The target is the DUF3253 domain-containing protein from Coraliomargarita sinensis.

Target sequence: MGMGDRQNIRASILKLLQARQENATICPSEAARDVFDRSEWSARMTLVRDVAAGMASEGQIEFCQKGEAVDPATVRGPVRLRLK

Starting antibody Fv, with heavy and light chains each numbered sequentially: VH: DVQLQESGPSLVKPSQTLSLTCSVTGDLVSKQRWSWIRKFPGNRLEYMGYVNSKGKTLYNPSLKSRISITRDTSKNQYYLDLNSVTTEDTATYYCANLQKFYWGQGTLVTVSA VL: DIVLTQSPATLSVTPGNSVSLSCRASQSVSVGLHWYQQKSHESPRLLIKYAILRASGIPSRFSGSGSGTDFTLSINSVETEDFGMYFCQQGFSKLYTFGGGTKLEIK

Co-folded model of the target and the binder:
């Protein structure tokens, strides 16, 4: 997958988060479904999470579970994304 | 549909406080981050600051001692106060939400004796 | 402050030709870069959000590219209604900033 997919994922995550109320969260699968077709989005979840982790390392977003910020490198289980 | 409308005086004297109101319809001032931007003669845009959903503010450091942004969630309005104005504060002032990309129509404020 | 430098300051073009406008950020803004058009006596009109996403109602002749520090707005086959000011704006940091603008004028 080229740089185009990664850039589309970044733009989607920011678009989705900024369309919500301030401090709202999204599931990473929302970005996957926004960028990729119905038949392929679930196969792209690792790429989406990887892009989101990069955005978190840049300080643009954070991963959270149950309202608390978590480290994407060590966290287990479902996560949400929010603007930092 | 979301609409933002600036209101206030078009003429302010030097050393006075410039006070503007932004009236918001179609979205809630209590739930979003709301900004003020100004455009100087010569087409330079300056971000002035925001008030967010928790009532916290962030101000451009160039204006920090002179600027206040407040809100009244019961009226669904937010406000700009800019103290001690000079002729260099003459500009078109916009209220905006730059996360959802809503802009008011702008209001020209002239600072003149 | 994240400084956005737009070039050229003025771009003269004959209608029908294509142009590219540059915006460079003093530090990475990822894809948090937006493009606006502003005509005299009007509010800024959003053209492109998040570097690449065309806003609703914007003609397909407008496109955006770039990430990090270097961004481009392209206008394919410029039309007479496209003349005016173009600004980039970063929404990456909480203290938003604008570029100095590019004036697109008829040659």
């Amino acid at each position: 997958m080229g740089m185009g997919d990664r850039q589309n994922i970044r733009a989607s995550i920011l678009k989705l988060l900024q369309a919500r109320q301030e401090n709202a969260t999204i599931c990473p699968s929302e970005a996957a479904r926004d960028v990729f077709d119905r038949s392929e989005w679930s196969a792209r979840m690792t790429l989406v999470r990887d892009v989101a982790a990069g955005m978190a390392s840049e300080g643009q977003i954070e991963f959270c579970q149950k309202g608390e910020a978590v480290d994407p490198a060590t966290v287990r289980g479902p996560v949400r994304l929010r603007l930092k | 549909d979301v609409q933002l409308q600036e209101s206030g005086p078009s003429l302010v004297k030097p050393s006075q406080t410039l006070s503007l109101t932004c009236s918001v319809t179609g979205d809630l001032v209590s739930k979003q981050r709301w900004s003020w931007i100004r455009k100087f003669p010569g087409n330079r845009l300056e971000y002035m600051g925001y008030v967010n959903s928790k009532g916290k503010t962030l101000y451009n450091p160039s204006l920090k001692s002179r600027i206040s942004i407040t809100r009244d969630t019961s009226k669904n309005q937010y406000y700009l106060d800019l103290n001690s104005v000079t002729t260099e504060d003459t500009a078109t002032y916009y209220c905006a939400n730059l996360q959802k990309f809503y802009w008011g129509q702008g209001t020209l404020v002239t600072v003149s004796a | 402050d994240i400084v956005l430098t737009q070039s050229p300051a003025t771009l003269s073009v004959t209608p029908g030709n294509s142009v590219s406008l540059s915006c460079r950020a003093s530090q990475s803004v990822s894809v948090g870069l937006h493009w606006y058009q502003q005509k005299s006596h009007e509010s800024p009109r959003l053209l492109i959000k998040y570097a690449i996403l065309r806003a609703s109602g914007i003609p397909s002749r407008f496109s955006g590219s770039g990430s990090g520090t270097d961004f481009t707005l392209s206008i394919n086959s410029v039309e007479t209604e496209d003349f005016g000011m173009y600004f980039c704006q970063q929404g990456f940091s909480k203290l938003y900033t604008f570029g100095g603008g590019t004036k697109l004028e008829i040659k």

All structures and binding changes here are computed, not measured, with outcomes reflecting how a structure predictor rates each mutant's interface.

## Mutant 1: heavy 100, light 92

Heavy K100L with light F92W scores far below the starting design. Originally, heavy Lys100 rests against target Ala19 and hydrogen-bonds to its backbone, while light Phe92 lies against target Gln60. Leucine's side chain cannot make that hydrogen bond, but the mutant has no reliable binding pose, and either mutation could be responsible.

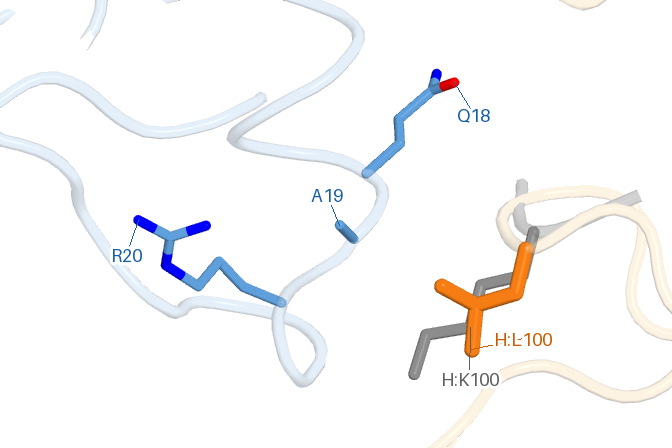
Heavy K100L near target Gln18, Ala19 and Arg20, with the old side chain gray, the new one orange and target residues blue. Each close-up shows one of several predicted models, with close polar atoms joined by dashes; the description keeps to bonds found in a majority of the models.

## Mutant 2: light 31

Light V31H weakens predicted binding. Val31, in CDR-L1, sits against the target's helical Gln7 and Arg10. The histidine's contacts are uncertain, but a larger, more polar ring may fit poorly where a compact hydrocarbon meets the helix.

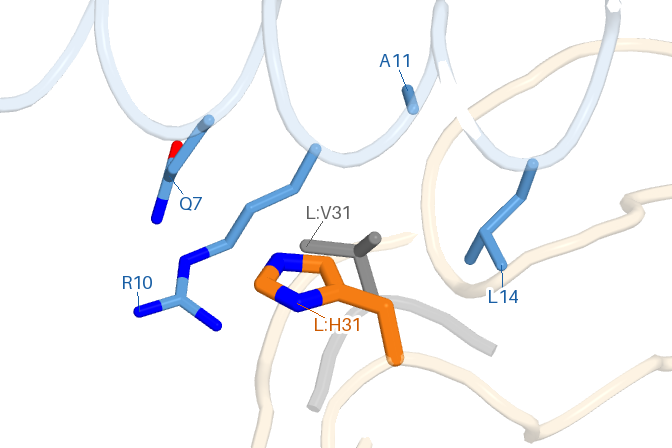
Light V31H beside target Gln7, Arg10, Ala11 and Leu14.

## Mutant 3: heavy 33

Heavy R33H ranks lower than the starting design. Arg33, in CDR-H1, forms a salt bridge with Glu22 in a target loop. Histidine is shorter and mostly uncharged, so it probably forfeits that pairing, although the modelled complex is too uncertain to confirm this.

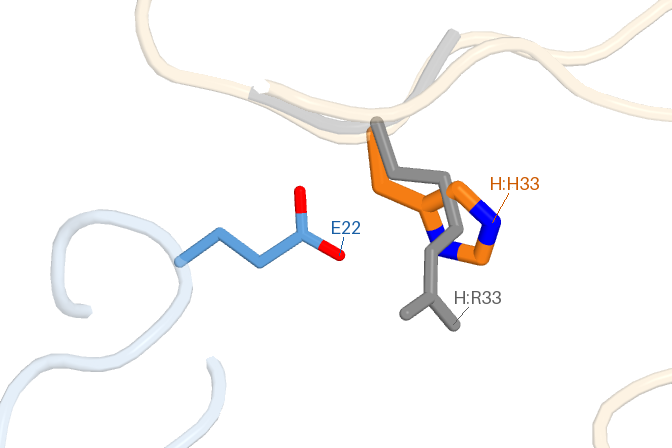
Heavy R33H with target Glu22.

## Mutant 4: heavy 52 and 99

Heavy N52D/Q99R is predicted to be tolerated, scoring level with the start, and is not kept. In CDR-H3, Gln99's contact with target Gln18 gives way to an arginine that salt-bridges to target Glu22 and touches Leu83. In CDR-H2, Asp52 puts a negative charge near that same glutamate, which Asn52 only grazed. Attraction and repulsion may cancel.

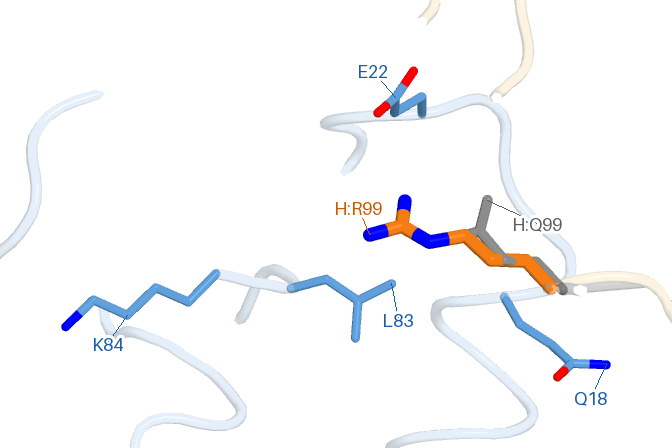
Heavy Q99R among target Gln18, Glu22, Leu83 and Lys84.

## Mutant 5: heavy 52, light 53 and 92

Heavy N52P with light L53R/F92Y underperforms severely in silico and yields no dependable pose. Light Leu53 had covered target Ala11 and Lys15, so arginine there may be repelled by the lysine. Proline could also distort CDR-H2. Neither effect can be separated from that of light Tyr92.

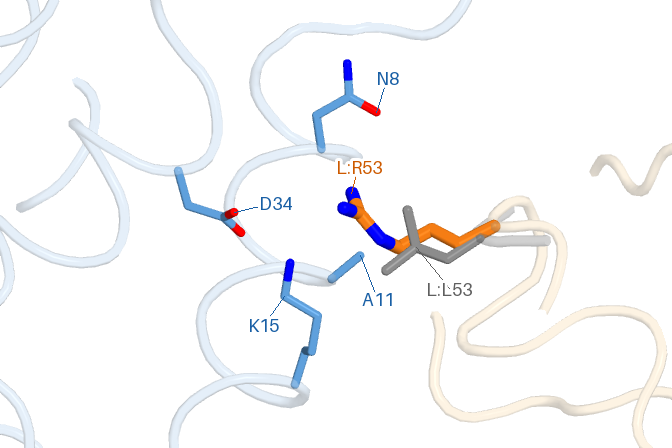
Light L53R near target Asn8, Ala11, Lys15 and Asp34.

## Mutant 6: heavy 99, light 32 and 92

Heavy Q99Y with light G32S/F92Y scores above the start and becomes the working design. Heavy Tyr99 keeps the contact with target Gln18 and extends to Leu83. Light Tyr92 still lies against target Gln60 and adds a hydrogen bond to the Glu58 backbone. Light Ser32 brushes target Leu14 and Gln60, where glycine made no steady contact. The tyrosines plausibly help through a broad ring at one site and a new hydroxyl at the other, though the gain belongs to the whole set.

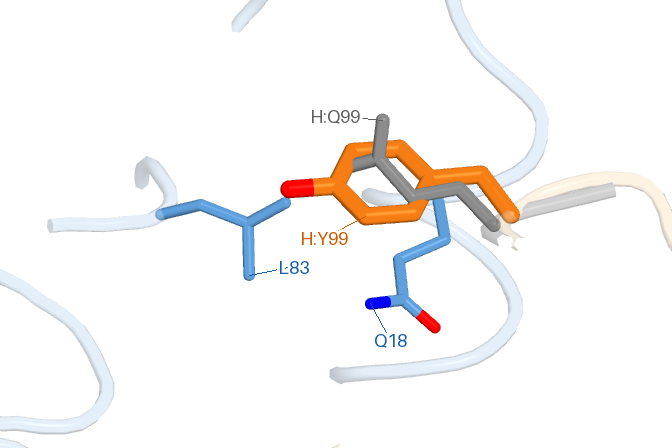
Heavy Q99Y with target Gln18 and Leu83.

## Mutant 7: heavy 53 and 99, light 92

With heavy S53K/Y99T and light Y92N, predicted binding is much weaker than in the working design. The mutant removes both new aromatic rings, along with heavy Ser53, which hydrogen-bonds to target Glu22. No clear pose emerges. Lysine complements glutamate in charge, but it may be too long to replace a closely fitted serine.

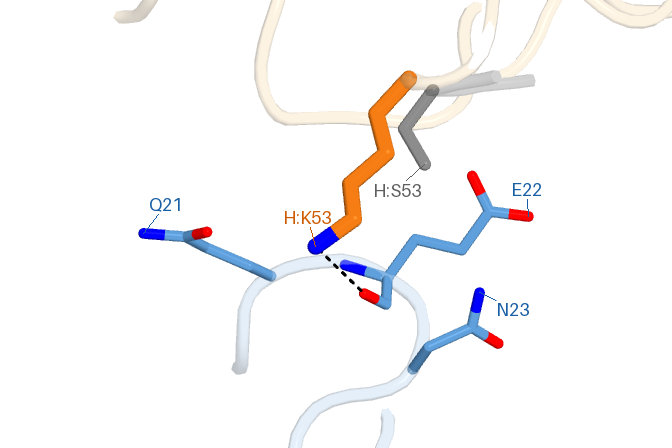
Heavy S53K beside target Gln21, Glu22 and Asn23.

## Mutant 8: heavy 52, light 30

Heavy N52D with light S30Q ranks lower. Heavy Asp52 again sets a like charge beside target Glu22, this time with no Arg99 to offset it. Lengthening light Ser30 to glutamine moves its hydrogen bond from target Gln60 to Arg10. Repulsion is a reasonable suspect, though the change of partner may also matter.

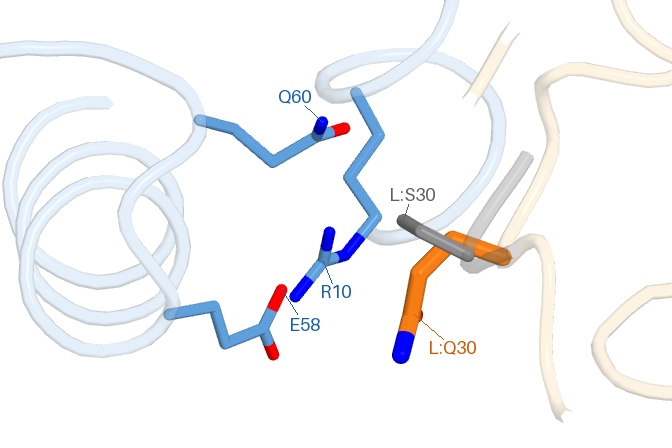
Light S30Q near target Arg10, Glu58 and Gln60.

## Mutant 9: heavy 54, light 52

Heavy K54S with light I52L outperforms the working design in silico, and both mutations are carried forward. Heavy Ser54 loses the lysine's marginal contact with target Asn23. Light Leu52 only skims target Gln7 and Asn8, whereas isoleucine packed against these and Ala11. The contacts become sparser, so they do not explain the gain.

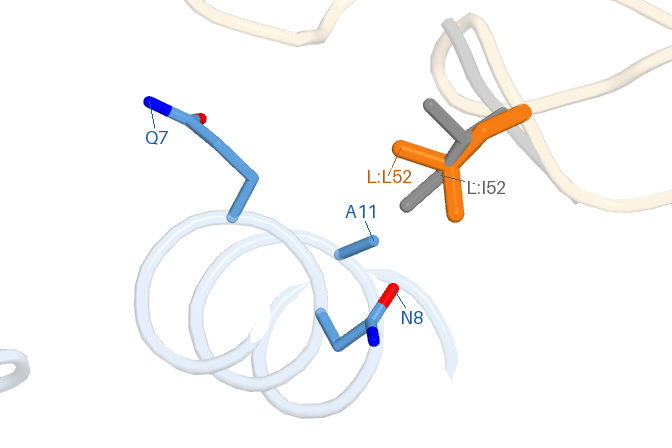
Light I52L beside target Gln7, Asn8 and Ala11.

## Mutant 10: heavy 99, light 52

Heavy Y99R with the light reversion L52I is predicted to be damaging. Heavy Arg99 stays on target Gln18 but trades Leu83 packing for a salt bridge to Glu22. Light Ile52 recovers its helix contacts, and hydrogen bonds return from light Ser30 to target Gln60 and from the light Gly66 backbone to target Gln7. Extra polar contacts need not pay, since polar groups must shed water to form them. Losing either the tyrosine or the leucine could account for the drop.

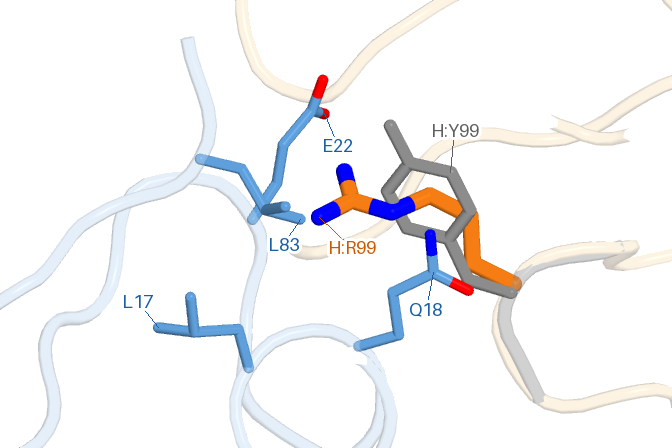
Heavy Y99R among target Leu17, Gln18, Glu22 and Leu83.

## Mutant 11: heavy 31, 52 and 99

Heavy K31S/N52D/Y99R scores far below the working design. Ser31 preserves the lysine's contact with target Gln21 and its backbone-to-backbone hydrogen bond with Glu22. Arg99 touches target Gln18 but loses Leu83, and here forms no salt bridge, while Asp52 approaches target Glu22. Lost packing plus uncompensated repulsion is a plausible reading.

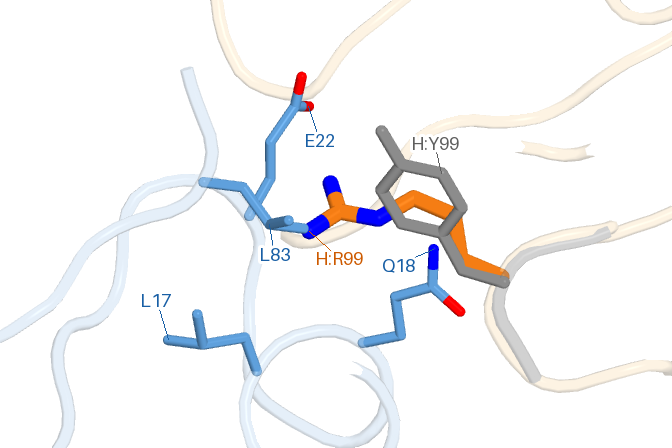
Heavy Y99R with target Leu17, Gln18, Glu22 and Leu83.

## Mutant 12: light 91

Light G91A is predicted to be advantageous and joins the working design. Neither residue makes steady contact with the target. However, neighbouring light Tyr92 now hydrogen-bonds to target Glu58 and gains a backbone hydrogen bond with Gln60, while light Leu53 eases off target Ala11. Alanine allows fewer backbone conformations than glycine, so it may hold CDR-L3 in a shape that presents the tyrosine better.

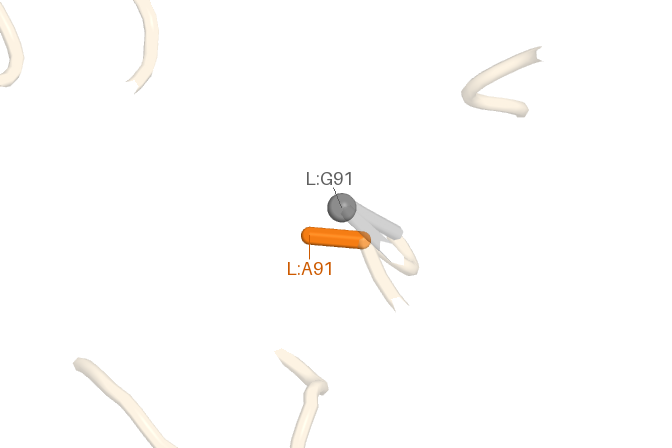
Light G91A, with no target residue close enough to draw.

## Mutant 13: heavy 100, light 32 and 53

Heavy K100I with light S32E/L53Y ranks much lower, and its placement on the target is unresolved. Heavy Lys100 had rested on target Ala19. Light Ser32 only grazed target Leu14, as light Leu53 did Ala11 and Lys15. A charge beside the hydrophobic Leu14, a bulky ring near the helix or the missing heavy lysine could each contribute.

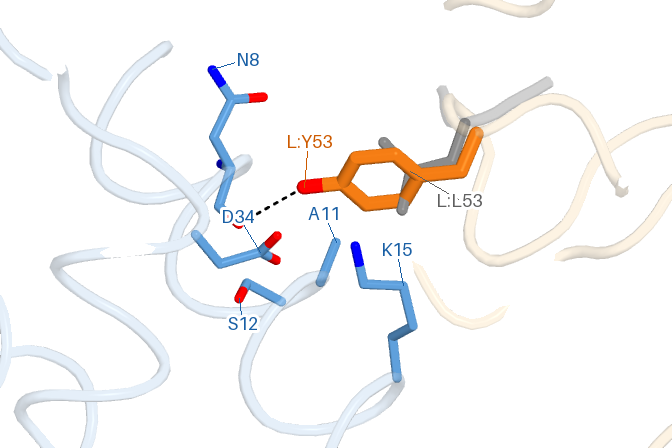
Light L53Y near target Asn8, Ala11, Ser12 and Lys15.

## Mutant 14: light 30 and 92

Predicted binding is far weaker for light S30Q/Y92D, which gives no trustworthy pose. In the working design, Ser30 hydrogen-bonds to target Arg10, and Tyr92 engages target Glu58 and Gln60. Aspartate removes the ring and would put a negative charge near Glu58, probably a poor exchange, though Gln30 may share the blame.

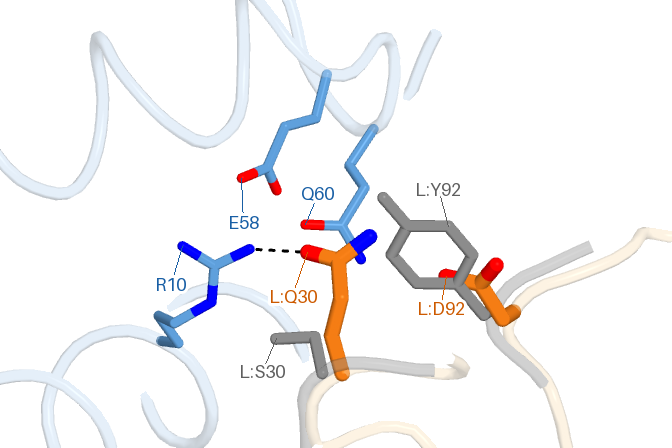
Light S30Q/Y92D with target Arg10, Glu58 and Gln60.

## Mutant 15: heavy 31, 53 and 100

Heavy K31L/S53Q/K100Q is predicted to be highly damaging. The original residues line one stretch of the target: Lys100 meets Ala19, Lys31 meets Gln21 and Glu22, and Ser53 bonds to Glu22. The new contacts cannot be read with confidence, but glutamine at heavy 53, like lysine earlier, may be too large.

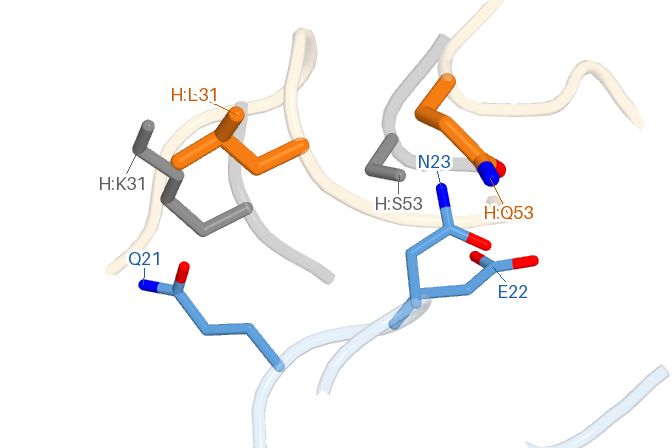
Heavy K31L/S53Q beside target Gln21, Glu22 and Asn23.

## Mutant 16: heavy 52, light 49 and 92

Heavy N52D with light K49R/Y92W greatly underperforms in silico. Light Trp92 lies against target Glu58 and Gln60 but lacks tyrosine's hydrogen bond to Glu58. Heavy Asp52 again faces target Glu22, and heavy Lys100 leaves target Ala19. These costs apparently outweigh gains such as closer packing of light framework Arg49 on target Lys15 and a hydrogen bond from light Ser32 to target Gln60.

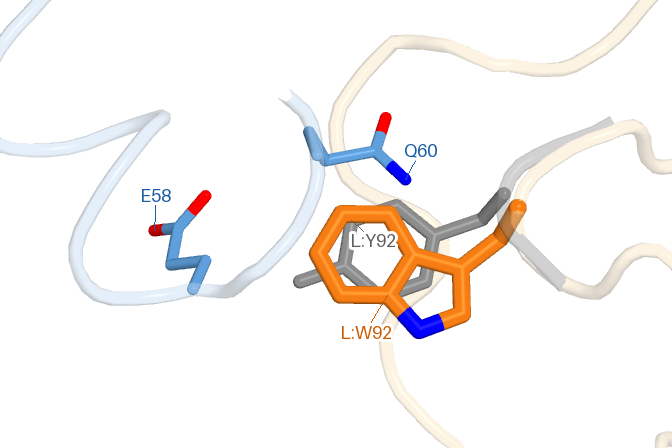
Light Y92W with target Glu58 and Gln60.

## Mutant 17: heavy 33, light 50 and 52

Heavy R33K with light Y50K/L52E scores far below the working design, without a credible pose. Light Tyr50, in CDR-L2, had spanned target Ala11, Leu14, Lys15 and Gln18, hydrogen-bonding to the last. Lysine lacks that flat surface and may repel Lys15. Shortening heavy Arg33 could also disturb its salt bridge to target Glu22, while the effect of light Glu52 is unclear.

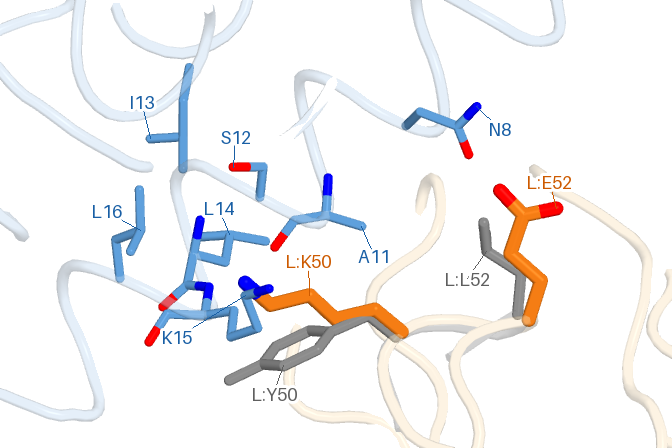
Light Y50K/L52E, laid onto the earlier design's pose, near target Asn8, Ala11, Leu14 and Lys15.

## Mutant 18: heavy 99, light 50

Heavy Y99P with light Y50F ranks lower. Light Phe50 keeps the helix packing but, lacking a hydroxyl, drops the hydrogen bond to target Gln18. Heavy Pro99 touches Gln18 without reaching Leu83. Packing is also lost between heavy Arg33 and target Glu22, and between light Ser67 and target Gln7. Either mutation may drive the decline.

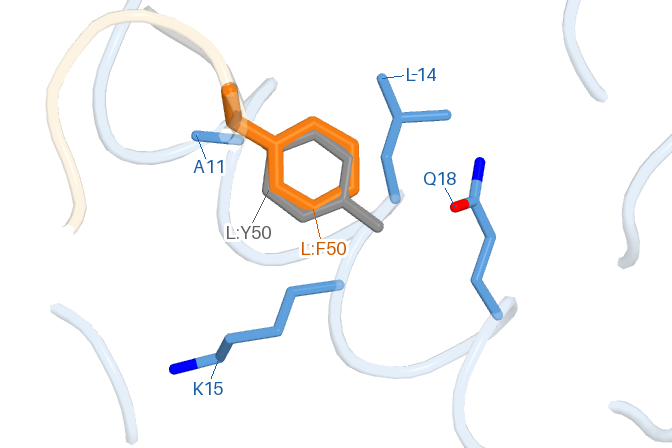
Light Y50F beside target Ala11, Leu14, Lys15 and Gln18.

## The final design

The best design is mutant 12, carrying heavy K54S/Q99Y and light G32S/I52L/G91A/F92Y. It ranks far higher than the start, and its predicted interface is moderately confident.

Final sequence: VH: DVQLQESGPSLVKPSQTLSLTCSVTGDLVSKQRWSWIRKFPGNRLEYMGYVNSSGKTLYNPSLKSRISITRDTSKNQYYLDLNSVTTEDTATYYCANLYKFYWGQGTLVTVSA VL: DIVLTQSPATLSVTPGNSVSLSCRASQSVSVSLHWYQQKSHESPRLLIKYALLRASGIPSRFSGSGSGTDFTLSINSVETEDFGMYFCQQAYSKLYTFGGGTKLEIK

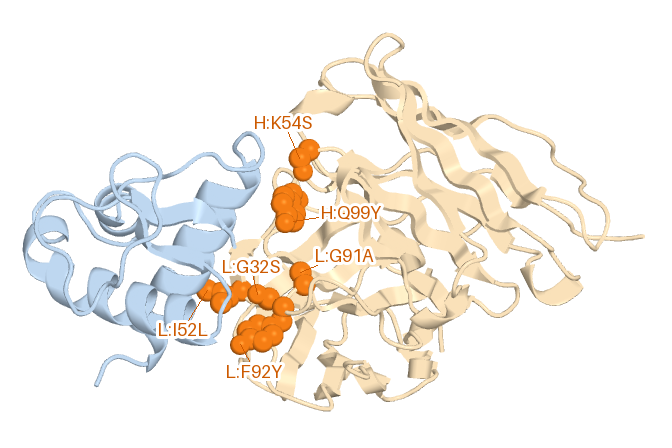
The final complex, with the target pale blue, the binder pale orange and side chains that differ from the start as orange spheres.

## What this target wants

The predictions favor tyrosines at light 50 along the target helix from Ala11 to Gln18, at light 92 against target Glu58 and Gln60, and at heavy 99 across target Gln18 and Leu83. The light-chain tyrosines supply both packing and hydrogen bonds.

Around target Glu22, they favor the positive charge of heavy Arg33, the small hydroxyl side chain of heavy Ser53 and the backbone bond from heavy 31. Compact residues suit the light chain, with valine at 31 against the helix and alanine at 91 beside Tyr92. Heavy Lys100 on target Ala19 seems worth keeping, although it was never changed alone.

The predictions argue against histidine at heavy 33 or light 31. Less directly, since the evidence comes from combined mutations, they discourage acidic residues near target Glu22 or Glu58, long side chains at heavy 53, arginine or tyrosine at light 53, and trading an interface tyrosine for a charge.